The starting design was a nanobody modelled against a response regulator from Nitrososphaera. Its residues are numbered sequentially along the chain.

Target: MRILVAEDESNILLMYKIFLEGEGHDVITSRDGIECVEQYELWNQKNLPFDVVMMDYRMPKMDGRDAAKRILAIHPGQTIVMITAYSKELEGLFSGIEEIQVLQKPFELDSLLELLKSVYERKRSQPTSSLT

Starting nanobody: QVQLQESGGGLVQAGGSLRLSCAASEHISSNSTVGWFRQAPGKEREFVAAIRLSGGSTYYADSVKGRFTISRDNAKRTQYLQMSSLKPEDTAVYYCAALGFGVSVRSESNYKYWGQGTQVTVSS

A model of the two together, with the target as the first chain:
């Protein structure tokens, strides 16, 4: 899959990139919410949309809540993985939005893989909208 | 493929208690949510309760809050629904659900795996 990753801590971001590329994904990185939205728009204009946007909830300049809202305004069906210590707060903020997936910190990398597998399988079995 | 097996359903008097169990055939991701839904005759299936396996955050429908308690034994791969102060309105087929990564824990579409259901009947 094509994955946009937003993470402000450079060592964590590098770990995500190496791990996901090692699993066969194409990874584009960003370091804050503003850059995340800019990369999202740029790659859509290049006709290379993302299957998944993965972001930390707490980021400088623009947090994951506001970045997710902007991305969903561009593409309402975009799958977003929100990484947070506060999953219950997100349920209140994004209630009824099925495209928002959650990884609660701390998590093991095998949980990320299982989430991504679940997303991939759901897209294959639901031939609605522009999803593959 | 994960298979879910419910048990503990049956007939109980109003005001009584019942404990449902749901065992998974395989490990379920620790960062996912498991839950319970129910369907009364002539009604759509509705959310009852959920628990996030990591951290143990719990969620309840307003109609069962204070009366039902969801819990999880990760070593046994089993979730439980303790039902107390049961009412005739609680009469339904109860379904366990597993592997939910979505923020919308109350949505049926959040969950990949489902049990076959167990009947709970509450007589007045």
């Amino acid at each position: 899959m094509r994955i946009l990753v937003a993470e402000d801590e450079s060592n964590i971001l590098l770990m995500y990139k190496i791990f996901l590329e090692g699993e066969g994904h194409d990874v584009i990185t960003s370091r804050d919410g503003i850059e995340c939205v800019e990369q999202y728009e740029l790659w859509n204009q290049k006709n290379l949309p993302f299957d998944v946007v993965m972001m930390d909830y707490r980021m400088p300049k623009m947090d994951g809540r506001d970045a997710a809202k902007r991305i969903l305004a561009i593409h309402p069906g975009q799958t977003i993985v929100m990484i947070t210590a506060y999953s219950k707060e997100l349920e209140g903020l994004f209630s009824g939005i099925e495209e928002i997936q959650v990884l609660q910190k701390p998590f093991e990398l095998d949980s990320l893989l299982e989430l991504l597998k679940s997303v991939y399988e759901r897209k294959r079995s639901q031939p609605t909208s522009s999803l593959t | 493929q994960v298979q879910l097996q419910e048990s503990g359903g049956g007939l109980v008097q109003a005001g009584g208690s019942l404990r449902l169990s749901c065992a998974a055939s395989e490990h379920i991701s620790s960062n996912s949510t498991v839950g319970w839904f129910r369907q009364a005759p002539g009604k759509e299936r509705e959310f009852v309760a959920a628990i996030r396996l990591s951290g143990g955050s719990t969620y309840y429908a307003d109609s069962v809050k204070g009366r039902f308690t969801i819990s999880r034994d990760n070593a046994k791969r089993t979730q439980y629904l303790q039902m107390s102060s049961l009412k005739p309105e609680d009469t339904a087929v109860y379904y366990c659900a597993a592997l939910g990564f979505g923020v919308s824990v109350r949505s049926e579409s959040n969950y990949k795996y489902w049990g076959q259901g167990t009947q709970v009947t509450v007589s007045s």

The binder's CDR3 paired its backbone with the target strand at Ile100 and Val102, between neighbouring helices. CDR1 reached target Leu103, Gln104 and Ser111, while CDR2 met Ser87, Lys88, Glu91 and Gln104. Every structure and outcome here was computed, and nothing was measured.

## Candidate 1: position 110

The mutation p.Asn110Thr replaced a CDR3 residue that grazed target Arg122. It was predicted to be neutral and was not kept. Threonine made no lasting contact, suggesting that this position contributed little.

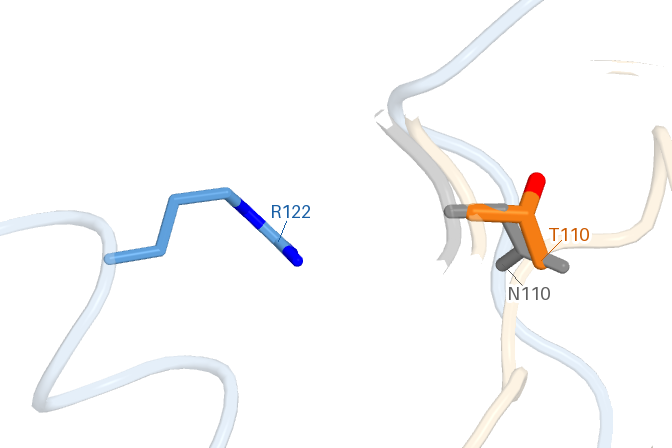
Close-up of p.Asn110Thr near Arg122, with the old side chain gray, the new one orange and target residues blue. Dashes in these pictures mark polar contacts in a single prediction; the text goes by what most predictions agree on, which may be fewer bonds.

## Candidate 2: position 31

In CDR1, p.Asn31Leu changed a residue that lay against target Leu103 and hydrogen-bonded to the Gln104 backbone. Predicted binding was much weaker, with no reliable docking. Leucine's side chain cannot hydrogen-bond, which may explain the loss.

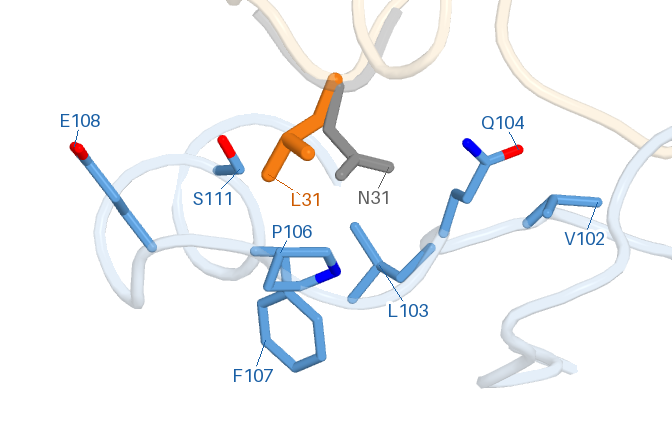
p.Asn31Leu overlaid on the earlier pose, near target Leu103 and Gln104.

## Candidate 3: positions 59 and 109

With p.Tyr59Asn/p.Ser109Lys, CDR2 gave up a ring resting on target Lys88 and Glu91, and CDR3 a serine hydrogen-bonded to Glu98. Predicted affinity was about the same, so the starting design stayed. Asn59 only brushed its neighbours, Lys109 leaned on Glu98, and binder Arg106 lost its salt bridge to Glu91.

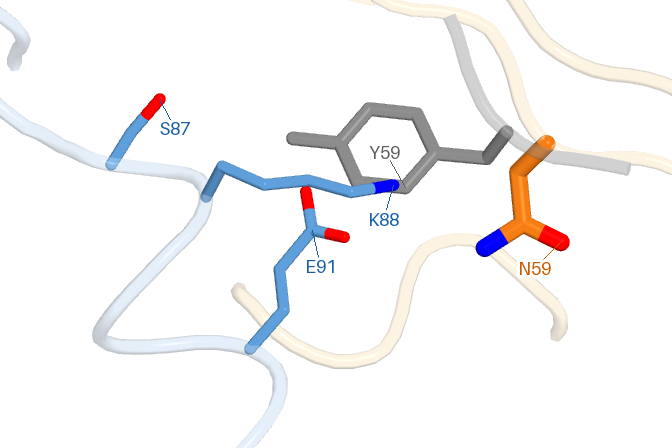
p.Tyr59Asn beside target Lys88 and Glu91.

## Candidate 4: positions 59, 104 and 109

In p.Tyr59Asn/p.Ser104Tyr/p.Ser109Lys, the same pair was joined by a change to CDR3's Ser104, which hydrogen-bonded to the target backbone at Gly96 and Ile97. The combination was predicted to improve binding and became the best design so far.

Tyr104 covered target Ser95 and Gly96, Asn59 hydrogen-bonded to Glu91, and Lys109 formed a salt bridge with Glu98. Comparison with candidate 3 credits the tyrosine in this background, perhaps because glycine leaves room for a flat ring.

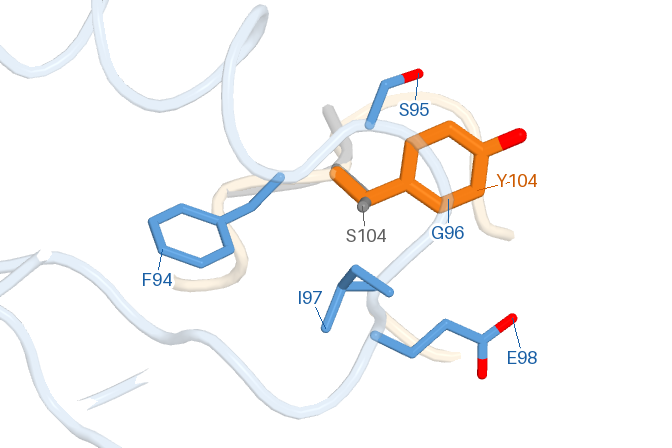
p.Ser104Tyr beside target Ser95, Gly96 and Glu98.

## Candidate 5: position 31

Next, p.Asn31Lys altered the asparagine nestled against target Leu103 and Gln104. The predicted effect was strongly negative, and the binder found no dependable placement. Both lysine and leucine lack the short amide that probably suited the Gln104 backbone.

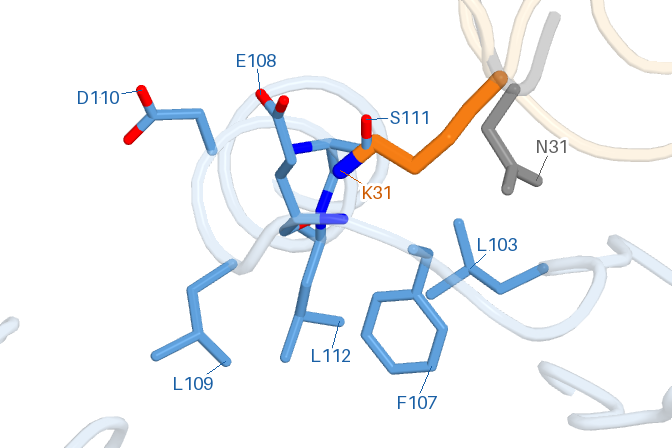
p.Asn31Lys overlaid on the earlier pose, near target Leu103 and Ser111.

## Candidate 6: position 103

In CDR3, p.Val103Phe enlarged a residue touching target Leu90, Glu91, Ile100 and Val102. Predicted affinity was higher, and the mutation was carried forward.

Phe103 kept those contacts and the backbone bond to Ile100, while also reaching Met82, Tyr86 and Phe94. The ring probably filled this largely hydrophobic pocket more completely. Binder Arg52 and Ser54 also gained hydrogen bonds to target Gln104.

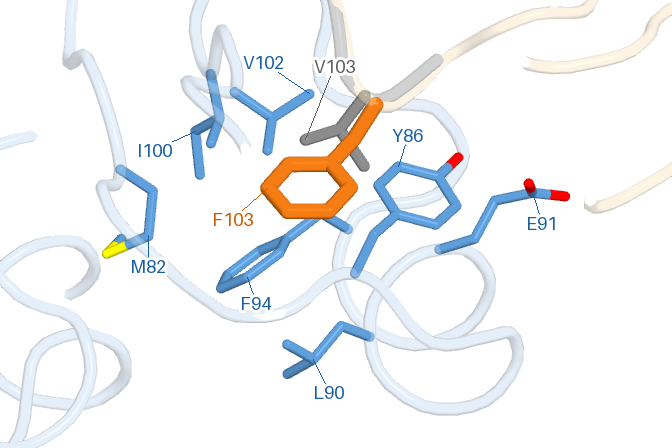
p.Val103Phe among target Met82, Tyr86, Leu90 and Phe94.

## Candidate 7: positions 103 and 104

The pair p.Phe103Val/p.Tyr104Pro removed the pocket ring and the ring over target Ser95, Gly96 and Glu98. It was predicted to impair binding severely, leaving no credible pose. Valine had docked before, so proline may have distorted the adjoining backbone pairing.

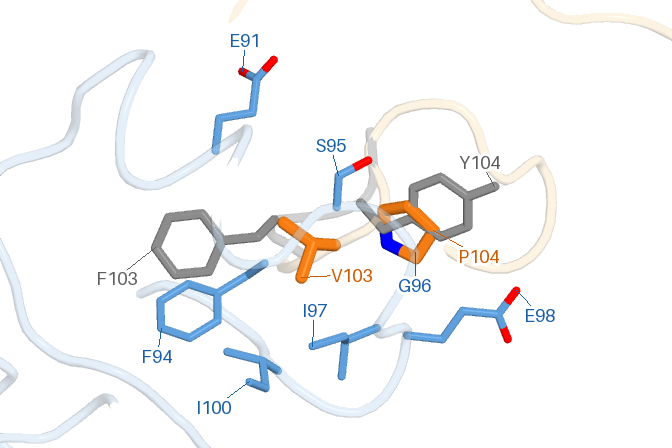
p.Phe103Val/p.Tyr104Pro overlaid on the earlier pose, near target Phe94, Gly96 and Ile100.

## Candidate 8: positions 29, 52 and 54

In p.Ser29Asn/p.Arg52Ile/p.Ser54Gly, the original Ser29 hydrogen-bonded to target Ser111, and both CDR2 residues to Gln104. Predicted binding was far weaker, and docking was uncertain. Losing polar side chains around Gln104 is a plausible cause, though no mutation was isolated.

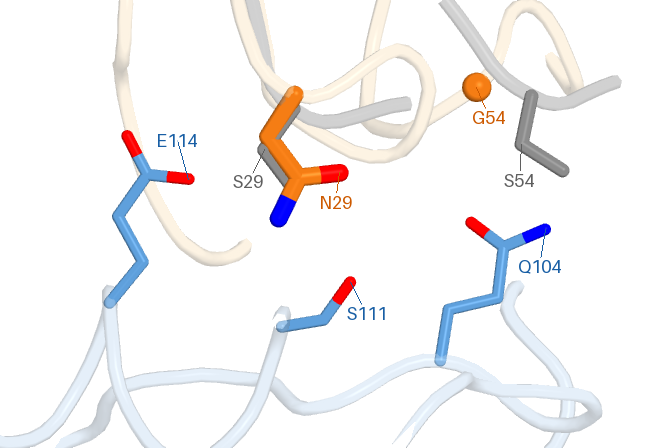
p.Ser29Asn and p.Ser54Gly overlaid on the earlier pose, near target Gln104 and Ser111.

## Candidate 9: positions 99 and 107

Within CDR3, p.Leu99Val/p.Ser107Tyr changed a leucine touching target Glu114 and a serine hydrogen-bonded to Glu98. The pair was predicted to be highly deleterious. No trustworthy pose emerged; tyrosine may have been too bulky beside Glu98, but valine could also have contributed.

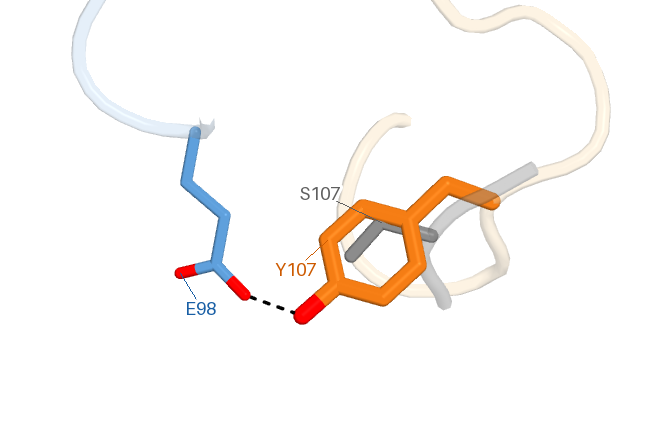
p.Ser107Tyr overlaid on the earlier pose, beside target Glu98.

## Candidate 10: positions 101 and 104

The mutations p.Phe101Met/p.Tyr104Arg replaced CDR3 rings lying on the target's Glu114, Leu115 and Ser118 and on its Ser95 loop, respectively. Predicted affinity was much lower.

Met101 kept the backbone bond to Val102 but touched only Leu115 on that helix. Arg104 hydrogen-bonded to the Ser95 backbone, while binder Ser107 and Lys109 lost their bonds to Glu98. Flexible chains apparently covered these surfaces less well than rings.

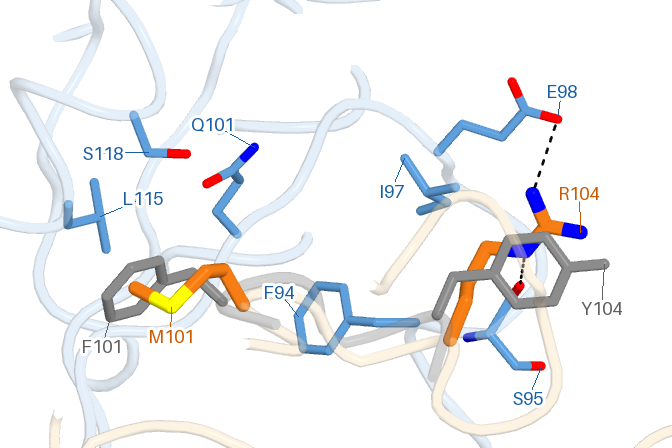
p.Phe101Met/p.Tyr104Arg near target Ser95, Glu98 and Leu115.

## Candidate 11: position 30

In CDR1, p.Ser30Asn changed a residue with no persistent target contact. The predicted effect was negligible, and the mutation was set aside. Asparagine also stayed clear of the target, though binder Ser54 lost a hydrogen bond to Gln104.

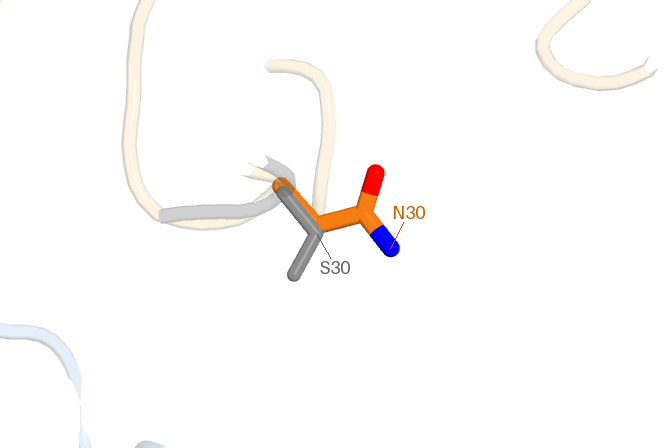
p.Ser30Asn, with no target residue close enough to draw.

## Candidate 12: positions 54, 57 and 107

The set p.Ser54Arg/p.Ser57Arg/p.Ser107Arg replaced serines contacting target Gln104, Tyr86 and Glu98, respectively. Predicted binding was markedly weaker, without a convincing pose. Long arginines may have crowded these sites or been repelled by target Lys88 and Lys105.

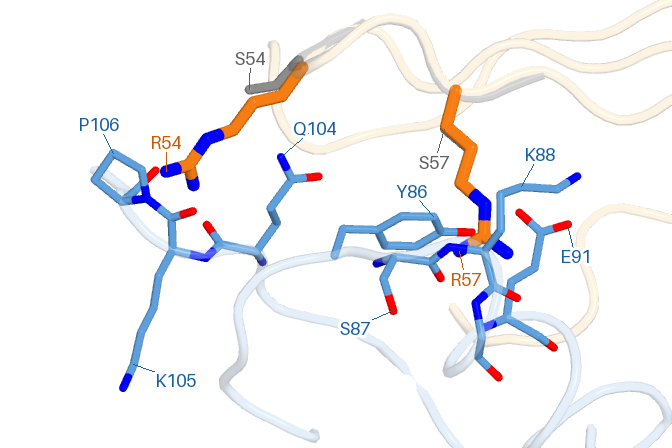
p.Ser54Arg and p.Ser57Arg overlaid on the earlier pose, near target Tyr86, Lys88 and Gln104.

## Candidate 13: positions 31, 57 and 101

Spanning the CDRs, p.Asn31Arg/p.Ser57Phe/p.Phe101Tyr altered contacts with target Gln104, Tyr86 and the Leu115 helix. The predicted effect was sharply negative, and no reliable complex formed. Given the earlier results at position 31, losing asparagine might have been enough.

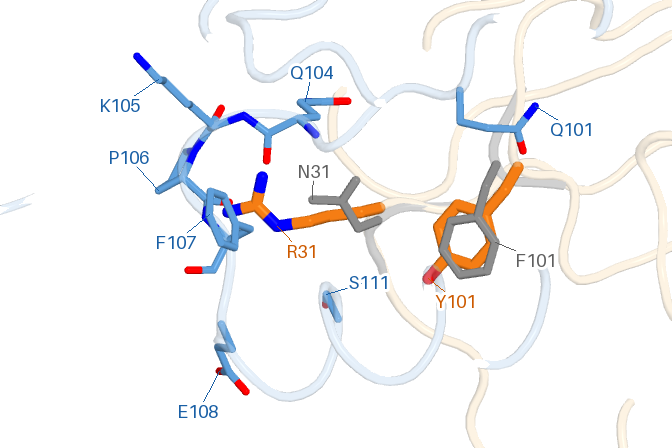
p.Asn31Arg and p.Phe101Tyr overlaid on the earlier pose, near target Gln101, Gln104 and Ser111.

## Candidate 14: position 58

In CDR2, p.Thr58Tyr changed a residue whose backbone hydrogen-bonded to target Lys88. It was predicted to impair binding greatly, and the placement became uncertain. A backbone contact does not readily explain such sensitivity to the side chain.

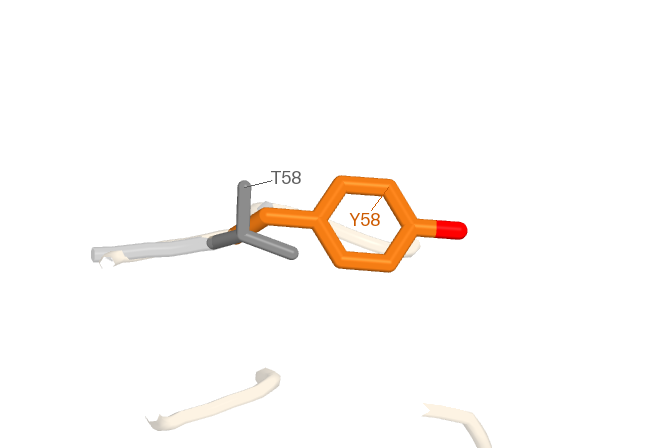
p.Thr58Tyr, with no target residue near enough to show.

## Candidate 15: position 54

With p.Ser54His, an imidazole replaced the CDR2 serine hydrogen-bonded to target Gln104. Predicted affinity was far lower. Histidine rested against Gln104 and Pro106 without those bonds, and binder Arg52 no longer lay against Gln104. The ring probably prevented the close approach that serine allowed.

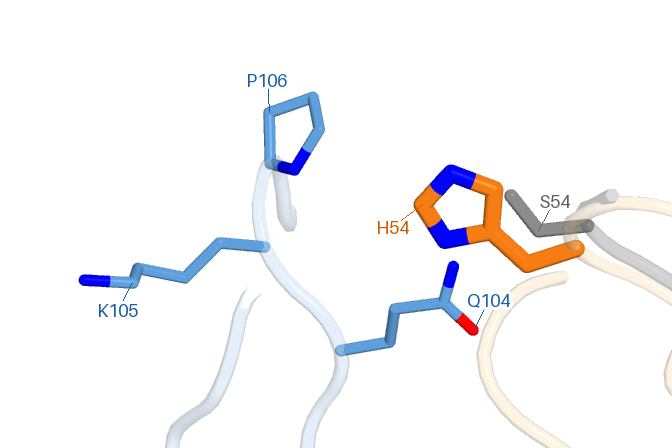
p.Ser54His beside target Gln104 and Pro106.

## Candidate 16: positions 52 and 59

In p.Arg52Tyr/p.Asn59Asp, the original arginine contacted target Tyr86 and Gln104, and the asparagine hydrogen-bonded to Glu91. These CDR2 changes were predicted to be strongly deleterious, with no dependable docking. Aspartate may have repelled Glu91, and tyrosine may have lacked arginine's reach.

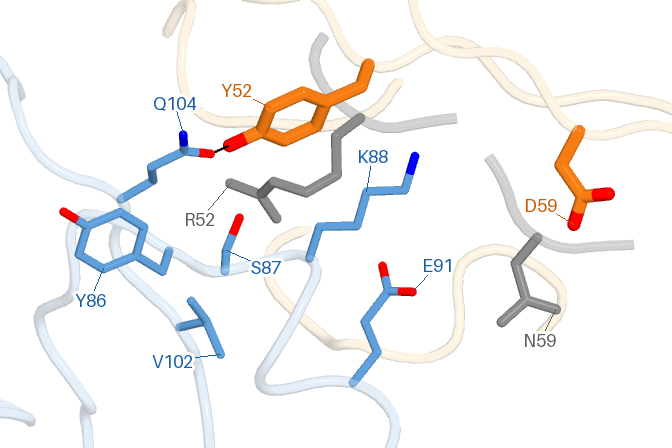
p.Arg52Tyr/p.Asn59Asp near target Tyr86, Glu91 and Gln104.

## Candidate 17: positions 57 and 99

The pair p.Ser57Asn/p.Leu99Gln changed a CDR2 contact with target Tyr86 and a CDR3 contact with Glu114. Predicted binding was stronger, making this the best design so far.

Asn57 touched both Tyr86 and Lys88, whereas Gln99 had no stable contact. Binder Ser29 switched its hydrogen bond from Ser111 to Glu114, and Asn31 settled against Ser111. Either the wider CDR2 contact or this CDR1 adjustment could explain the gain.

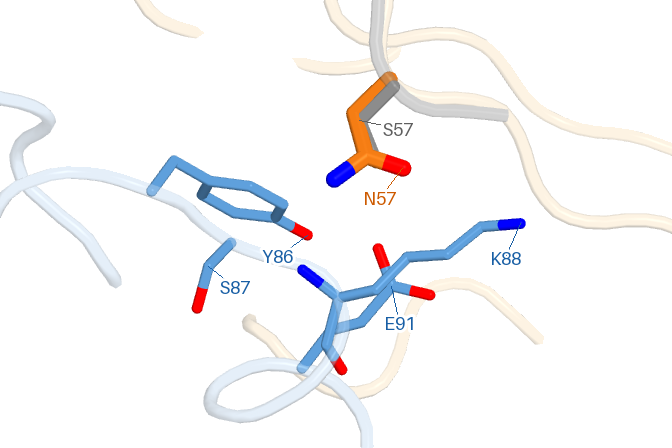
p.Ser57Asn beside target Tyr86 and Lys88.

## Candidate 18: positions 31, 58 and 104

The mutations p.Asn31Asp/p.Thr58Gln/p.Tyr104Leu replaced the asparagine bonded to target Gln104, a threonine skimming Lys88 and the ring over Gly96. The predicted effect was heavily negative, with no credible pose. Aspartate's side chain cannot normally donate a hydrogen bond, and leucine lacks a flat face, but their contributions could not be separated.

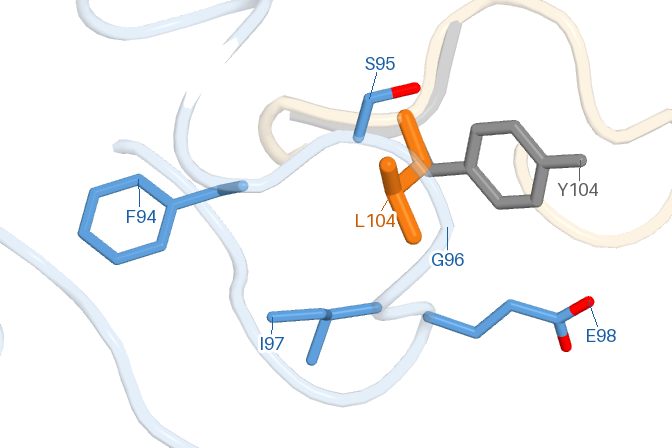
p.Tyr104Leu overlaid on the earlier pose, near target Ser95, Gly96 and Glu98.

## What this target wants

Candidate 17 was the best overall, carrying p.Ser57Asn/p.Tyr59Asn/p.Leu99Gln/p.Val103Phe/p.Ser104Tyr/p.Ser109Lys. Its interface was confidently modelled, and its predicted affinity was far higher than that of the starting design.

Final nanobody: QVQLQESGGGLVQAGGSLRLSCAASEHISSNSTVGWFRQAPGKEREFVAAIRLSGGNTNYADSVKGRFTISRDNAKRTQYLQMSSLKPEDTAVYYCAAQGFGFYVRSEKNYKYWGQGTQVTVSS

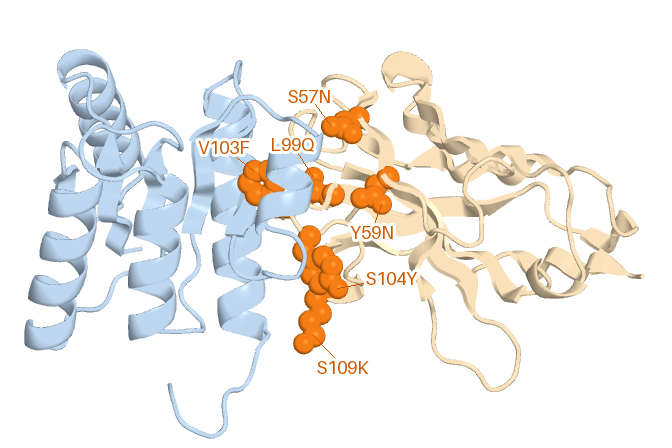
The final complex, with the target pale blue, the binder pale orange and mutated side chains as orange spheres.

The predictions favor an aromatic CDR3 paired with the target strand: binder Phe103 in the hydrophobic pocket, Tyr104 over the Gly96 loop and, less directly tested, Phe101 against the Leu115 helix.

Around that core, they favor compact polar binder residues, especially Asn31 and Ser54 at target Gln104, supported by the longer Arg52. With less certainty, Asn57 suits target Tyr86, Asn59 suits Glu91, and Ser107 and Lys109 suit Glu98.

The predictions argue against replacing binder Asn31 or Thr58, or enlarging Ser54. Bulk at 107, proline at 104 and an acid at 59 also look risky, although each appeared only in combinations. Positions 30 and 110 tolerated the mutations tried but offered no predicted gain.